# Reshaping a minibinder against an XdhC family protein

The surface this minibinder covered on its target, an XdhC family protein from Paenibacillus, was made of arginine-rich helices and loops, with histidines, a phenylalanine and a small nonpolar patch among them. All structures and binding outcomes here were computed, and none was measured.

Target: VAERDADRAKRGGGSIRSHVFPKPRLTLFGAGPDARPLASFAAAAGFTVTVADWRAALCDRSFFPDAHKLLDGFPEETAGRIRWTPNDYVVIMTHHFRRDWELIRILSSHNLAYVGLLGSKRRTQRLLEGGSLPEHWHAPVGLPIGAEGPEEIAFSMVAELIQVYRTSRKRRLSYEAT

Starting binder: MKFFDGEFEDKDVDKIKKIVKKPDAEYIYLEYKDKEGKTKVDLSIEFIDEDGEESYVDATLTVEEFKKVISN

Computed backbone of the complex, before any changes:
Amino acid sequence: VAERDADRAKRGGGSIRSHVFPKPRLTLFGAGPDARPLASFAAAAGFTVTVADWRAALCDRSFFPDAHKLLDGFPEETAGRIRWTPNDYVVIMTHHFRRDWELIRILSSHNLAYVGLLGSKRRTQRLLEGGSLPEHWHAPVGLPIGAEGPEEIAFSMVAELIQVYRTSRKRRLSYEAT
Amino acid sequence: MKFFDGEFEDKDVDKIKKIVKKPDAEYIYLEYKDKEGKTKVDLSIEFIDEDGEESYVDATLTVEEFKKVISN
Repeated sequence: VAERDADRAKRGGGSIRSHVFPKPRLTLFGAGPDARPLASFAAAAGFTVTVADWRAALCDRSFFPDAHKLLDGFPEETAGRIRWTPNDYVVIMTHHFRRDWELIRILSSHNLAYVGLLGSKRRTQRLLEGGSLPEHWHAPVGLPIGAEGPEEIAFSMVAELIQVYRTSRKRRLSYEAT
Repeated sequence: MKFFDGEFEDKDVDKIKKIVKKPDAEYIYLEYKDKEGKTKVDLSIEFIDEDGEESYVDATLTVEEFKKVISN
């Protein structure tokens, strides 16, 4: 939906307040160096970003100037502080096997728009203990663009987040038109 | 499933080194500075143990310990 604020002002003051869709929310579990470009790019793309990690030194505003919130704590504590909704997007990227394992169990009980699990296909299979990937879960994360290095990988992830977000909105508009 | 996490003593470096060298081992590491400015390395390893079971190590190491773990 496009807006023309200057043109509205010229038409005698009767502007329709633009419909403001709630910004999609992104929570990154993992505050390592690879999360830094991801948080920055996702915020620039319109996501409200939360970063959570139990390693307090990683949860530093200087590393994440564009994040809305930084949560210091273990997965049960930090995930428990968030009121999860179907407008929530999550990436699991702690690089710590047990914590990723815990997050999978915690988040599997919630209906989320997106859950991305960073890591190889084999790591994902091990974390799932032979179970199937839940609906709306993505592993490996990111569009397959041949990304190398943390910035390109972050771009591939944000591109996938945008794709899921826009596809969800397109389905809603198409459904409402029928 | 066996988890090996928590504090590791100096003698544990040799155990971790043996695990990293296993042919089926896969690992990721994360280097960062703690609040005191000291560099730490979080090492996460996935491997098959002596009993044939999936096993996992999550270790926080100093740079010197990490160098020992990955050395030939």

The binder met this surface mainly through its strands. Each mutant carried swaps in the working design, the best binder up to that point.

## I to L at position 28, E to R at 46, D to Q at 58

Binder I28 touched target H95, E46 formed salt bridges with target R123 and R126, and D58 hydrogen-bonded to the target backbone at F97 and R98. The mutant was predicted to bind far worse. It had no reliable pose, perhaps because arginine brought like charges together and glutamine overshot the backbone.

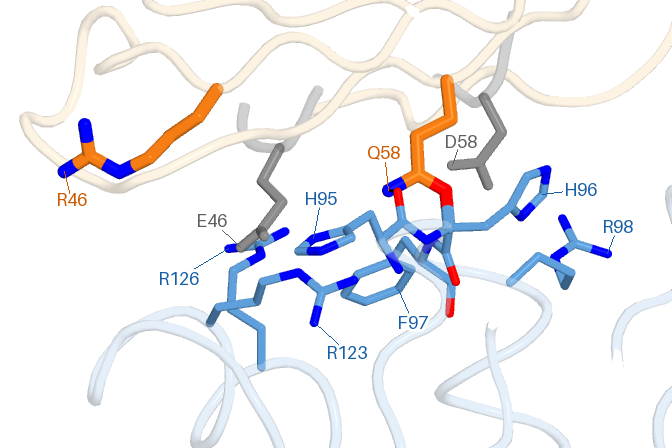
D to Q at 58 and E to R at 46 near target F97, R123 and R126, with old side chains gray, new ones orange and target residues blue. Only one of the repeated predictions is pictured each time, with dashes for its possible hydrogen bonds; only those that persist from model to model count as bonds in the text.

## D to N at position 24, L to F at 30

Binder D24 grazed target R122 and R126, while L30 rested on target G32 and P33. The modelled interaction got much weaker. No clear placement emerged; the ring may have fitted poorly, or the lost charge may have mattered.

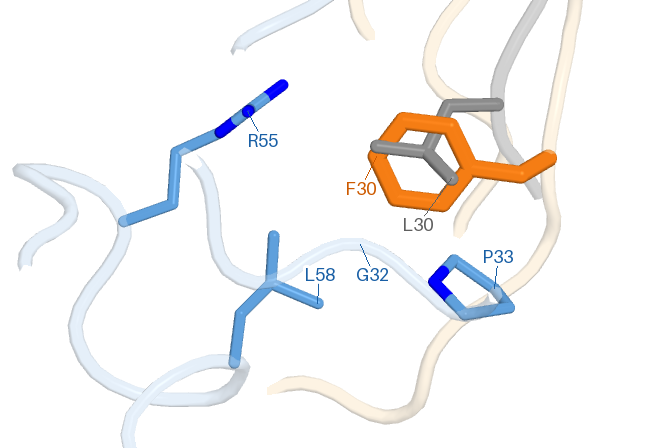
L to F at 30 beside target G32 and P33.

## M to Y at position 1, E to L at 54

Binder M1 lay against target F97, W101 and E129, and E54 paired with target R126. This mutant scored below the working design. Its pose was uncertain, but leucine could not have kept the salt bridge, a plausible cost.

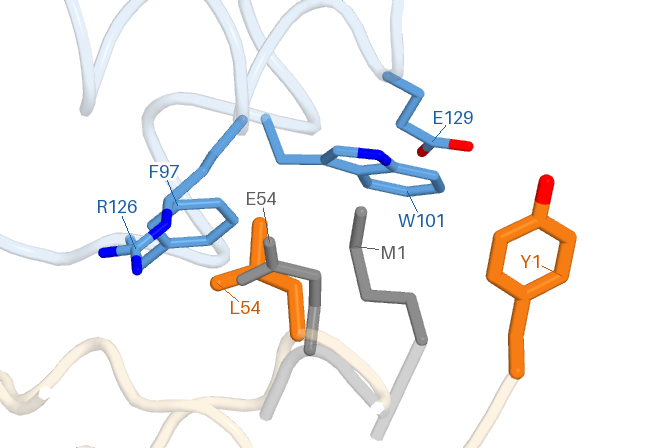
M to Y at 1 and E to L at 54, overlaid on the earlier pose, with target F97, W101 and R126.

## D to E at position 5, E to Q at 26

Binder D5 and E26 formed salt bridges with target R98 and R122, respectively. The mutant was predicted to bind more weakly. It lacked a dependable pose, and the swap at 26, which removed a charge, seemed the likelier cause.

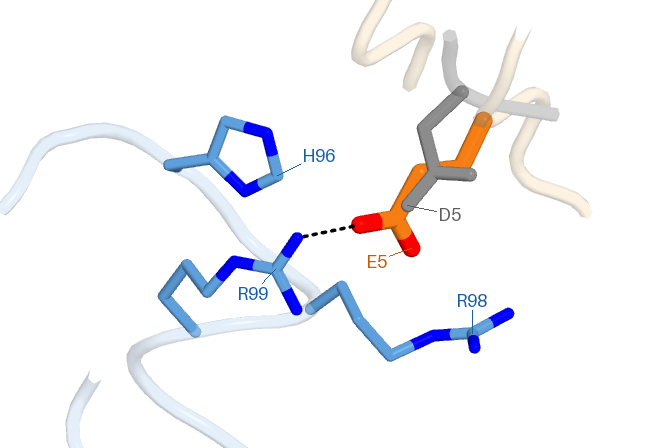
D to E at 5 near target H96, R98 and R99.

## E to T at position 46, E to D at 64

Binder E46 touched target F97 and paired with R123 and R126, whereas E64 had no steady partner. The modelled interaction got stronger, and this became the working design.

T46 kept the F97 contact and hydrogen-bonded to target R126, including through the backbone. Binder D24, E26 and S44 gained hydrogen bonds to target R126, S120 and R123, respectively, although E26 lost its salt bridge and Y56 its R126 contact. Short, strand-favoring threonine probably let the sheet settle differently, though it was not tested alone.

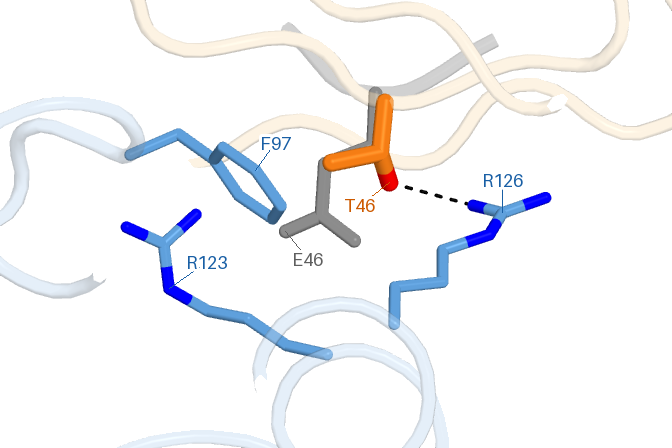
E to T at 46 among target F97, R123 and R126.

## F to Q at position 47, D to Y at 58

Binder F47 only brushed target R126, while D58 hydrogen-bonded to target H96 and the adjoining backbone. The mutant scored far below the working design. No trustworthy pose remained. A small carboxylate suits backbone NH groups, and tyrosine probably could not substitute.

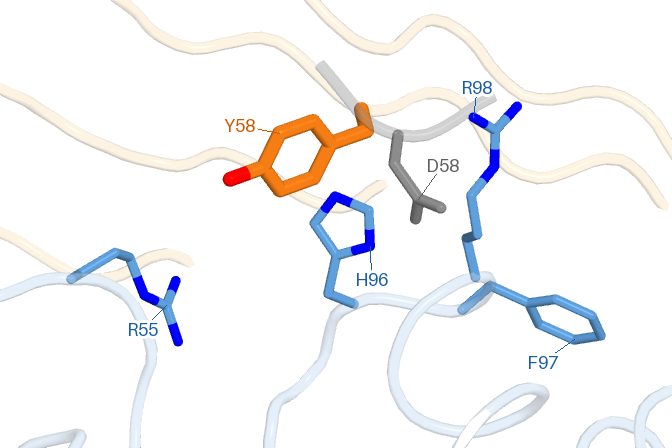
D to Y at 58 beside target H96, F97 and R98.

## D to L at positions 5 and 24, D to Y at 58

Binder D5 paired with target R98 and R99, D24 made a backbone hydrogen bond with target R126, and D58 held target H96 through R98. Predicted binding was much worse. The pose was unresolved, plausibly because three acids had been stripped from a face meeting arginines.

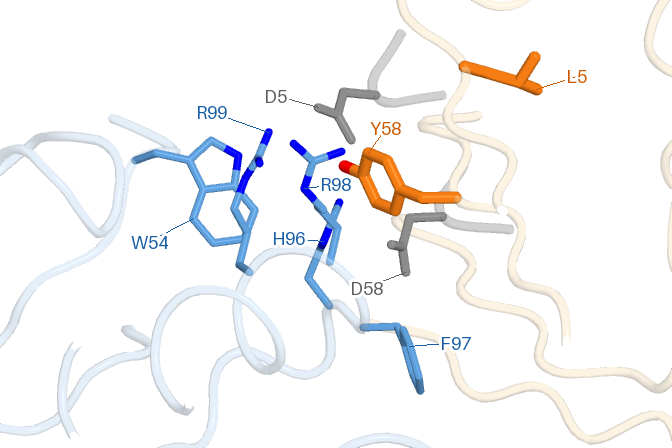
D to Y at 58 and D to L at 5 near target H96 through R99.

## I to V at position 28, E to M at 31, E to D at 54

Binder I28 contacted target H95 and R123, E31 skimmed target P33, and E54 paired with target R126. Predicted to bind more tightly, this mutant became the working design. V28 retained H95, D54 retained the salt bridge, and M31 had no steady contact. The contacts did not explain the gain.

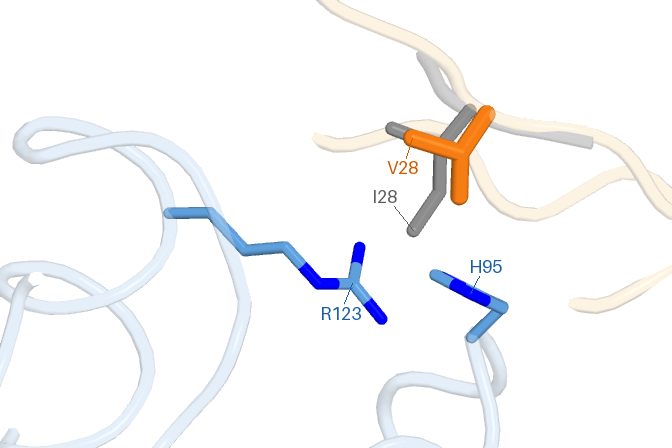
I to V at 28 with target H95 and R123.

## F to L at position 3, Y to F at 56

Binder F3 leaned on target W101, and Y56 on target F97 and R98. The modelled interaction was essentially unchanged, so neither swap was kept. L3 hardly reached W101, while F56 preserved the packing, suggesting that neither the ring at 3 nor the hydroxyl at 56 was essential.

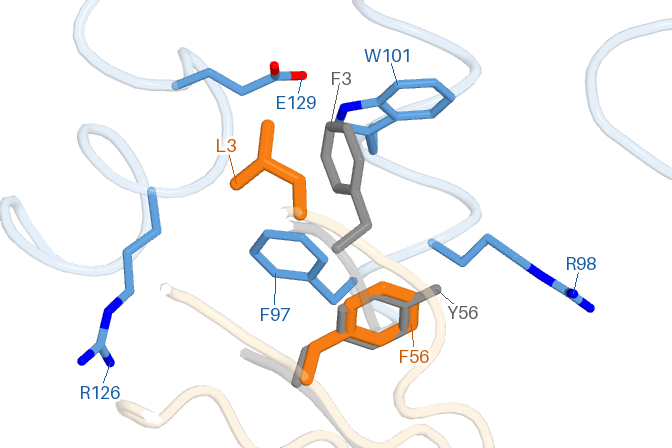
F to L at 3 and Y to F at 56 near target F97, R98 and W101.

## E to K at position 26, V to A at 28, L to Y at 30

Binder E26 hydrogen-bonded to target S120 beside R122, V28 touched target H95, and L30 covered target G32 and P33. The mutant was predicted to bind far more weakly. With no reliable pose, charge repulsion at 26, lost packing at 28 and crowding at 30 all remained possible causes.

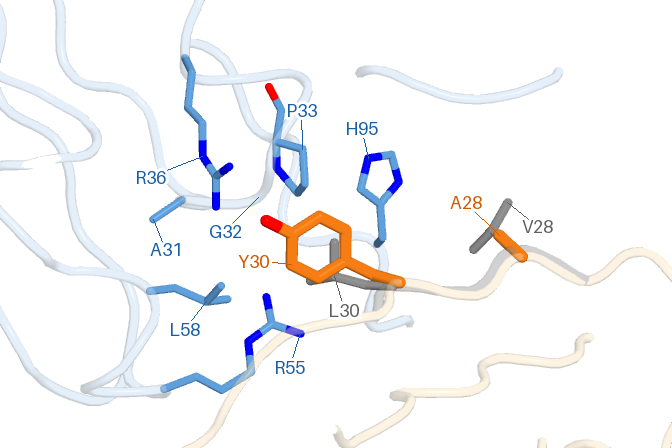
L to Y at 30 and V to A at 28, overlaid on the earlier pose, with target G32, P33 and H95.

## D to S at position 24, E to M at 26, S to K at 44

Binder D24 now only grazed target R126, E26 bonded to target S120, and S44 to target R123 and the F97 backbone. The modelled interaction weakened sharply. Placement was uncertain; two acids were gone, and a long, positive lysine probably suited serine's site poorly.

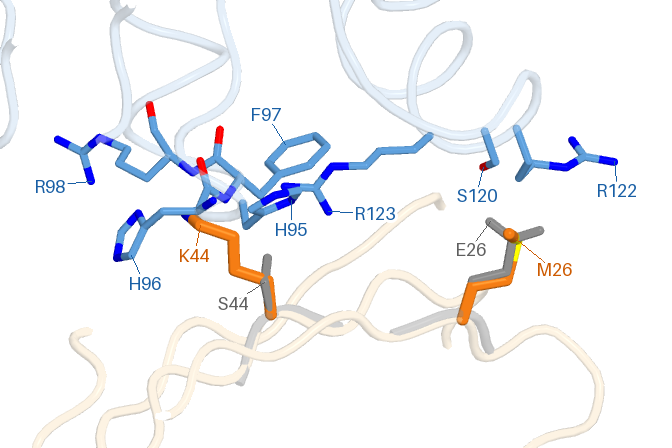
S to K at 44 and E to M at 26, overlaid on the earlier pose, with target F97, S120 and R123.

## I to V at position 16, I to T at 48

Binder I16, in a helix, had no steady target contact, and I48 just reached target R126. The mutant scored above the working design and replaced it. T48 hydrogen-bonded to R126, and binder D24 gained a salt bridge to the same arginine. The more polar surroundings probably suited R126, although V16 could have helped indirectly.

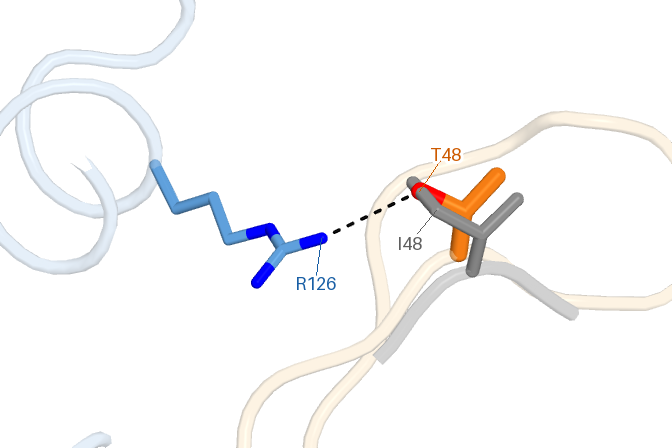
I to T at 48 beside target R126.

## S to P at position 44, Y to F at 56

Binder S44 hydrogen-bonded to target F97 and R123, and Y56 lay against target F97 and R98. This pair was predicted to bind far worse, with no convincing pose. Since F56 had been tolerated earlier, proline was the likely cause: it lacks a hydroxyl and disrupts strands.

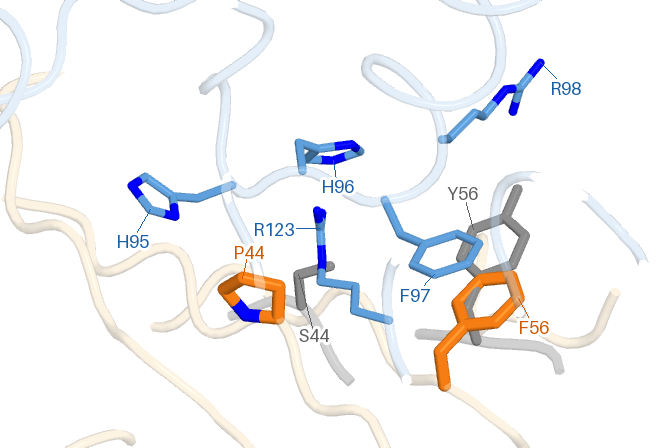
S to P at 44 and Y to F at 56 near target F97, R98 and R123.

## D to M at position 24, D to R at 34

Binder D24 held target R126 by a salt bridge and a backbone hydrogen bond, while D34 brushed target A57. The modelled interaction got far weaker. The pose was unresolved, possibly because both swaps made the binder less negative against a positive surface.

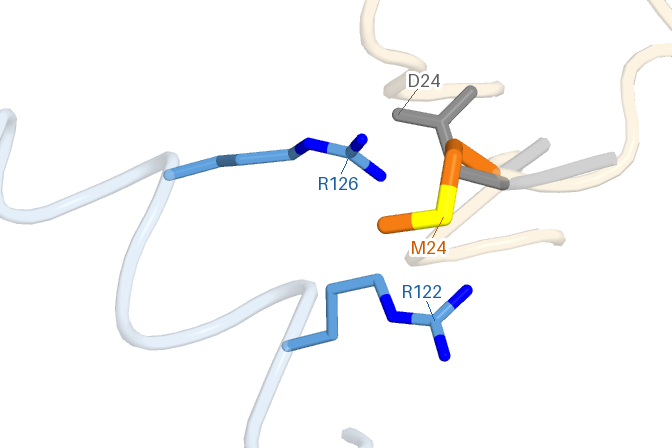
D to M at 24, overlaid on the earlier pose, with target R122 and R126.

## K to N at positions 21 and 38

Neither binder lysine touched the target consistently. The mutant scored about level with the working design and was set aside. The asparagines found no steady partners either, which likely explained the indifference.

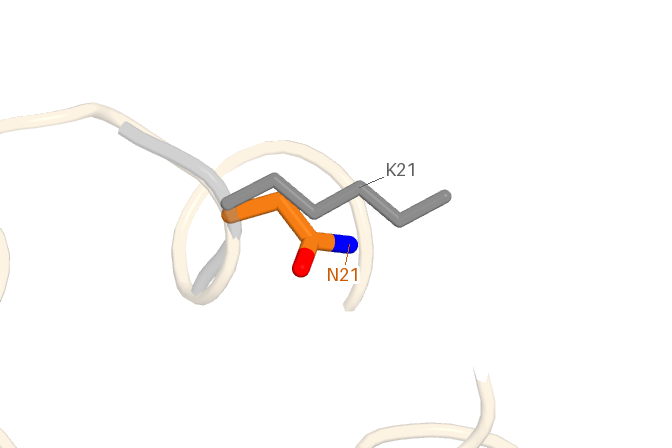
K to N at 21, with no target residue close enough to draw.

## D to E at position 5, E to K at 53

By now binder D5 only skimmed target H96, R98 and R99, and E53 had no lasting contact. Predicted binding stayed about the same, and the working design stood. E5 formed a salt bridge with target R98, but binder K2 also came near that arginine, perhaps offsetting the attraction.

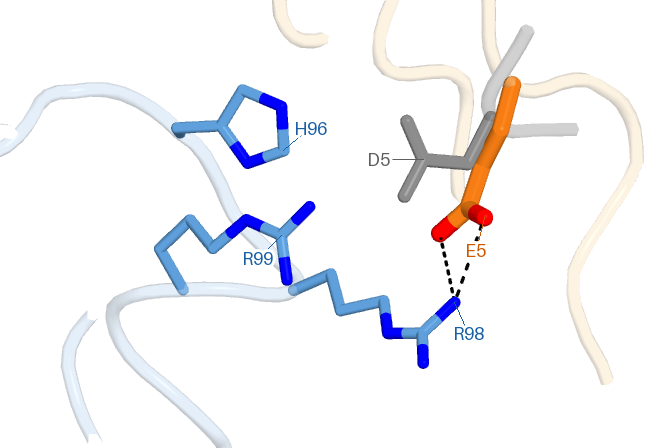
D to E at 5 with target H96, R98 and R99.

## L to A at position 30, K to G at 35

Binder L30 sat against target G32 and P33, and K35 grazed target A56 and A57. The mutant scored far below the working design. A30 scarcely reached P33, and G35 only brushed A57. Lost nonpolar packing was the likely reason, though glycine may also have loosened its loop.

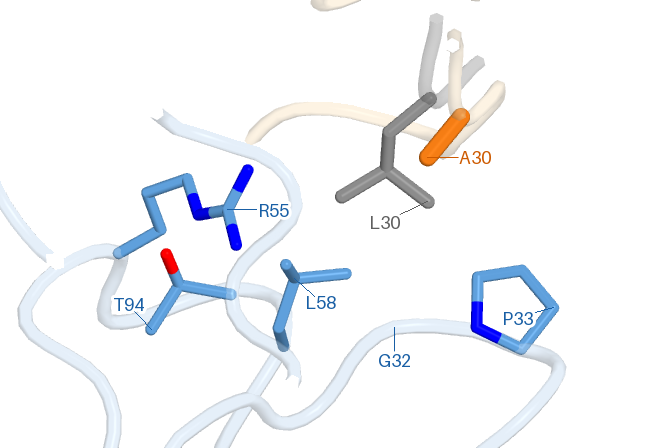
L to A at 30 near target G32, P33, R55 and L58.

## The final design

The best design came from the swaps at 16 and 48, and also carried those at 28, 31, 46, 54 and 64. It was predicted to bind far better than the start, with a confidently modelled interface.

Final binder: MKFFDGEFEDKDVDKVKKIVKKPDAEYVYLMYKDKEGKTKVDLSITFTDEDGEDSYVDATLTVDEFKKVISN

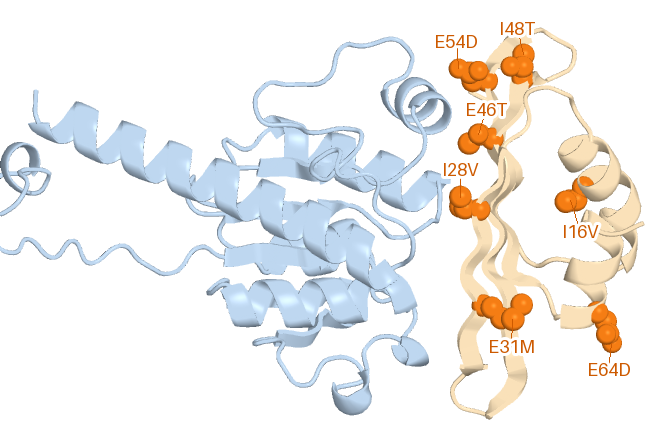
The final complex, with the target pale blue, the binder pale orange and side chains changed from the start as orange spheres.

## What this target wants from a binder

The predictions favored compact polar side chains around target R126: threonines at binder positions 46 and 48, and aspartates at 24 and 54. They also favored keeping binder S44 and D58 against the target backbone around F97, E26 beside target S120, and D42, never swapped, paired with target R55.

For packing, they favored leucine at 30 over larger or smaller residues against target G32 and P33, valine at 28 against target H95, and either tyrosine or phenylalanine at 56. Mutants with positive charge at 26, 44 or 46, proline at 44, or larger neutral residues at 58 were all predicted to bind far worse. Because swaps always came in groups, each single-position preference remains an inference.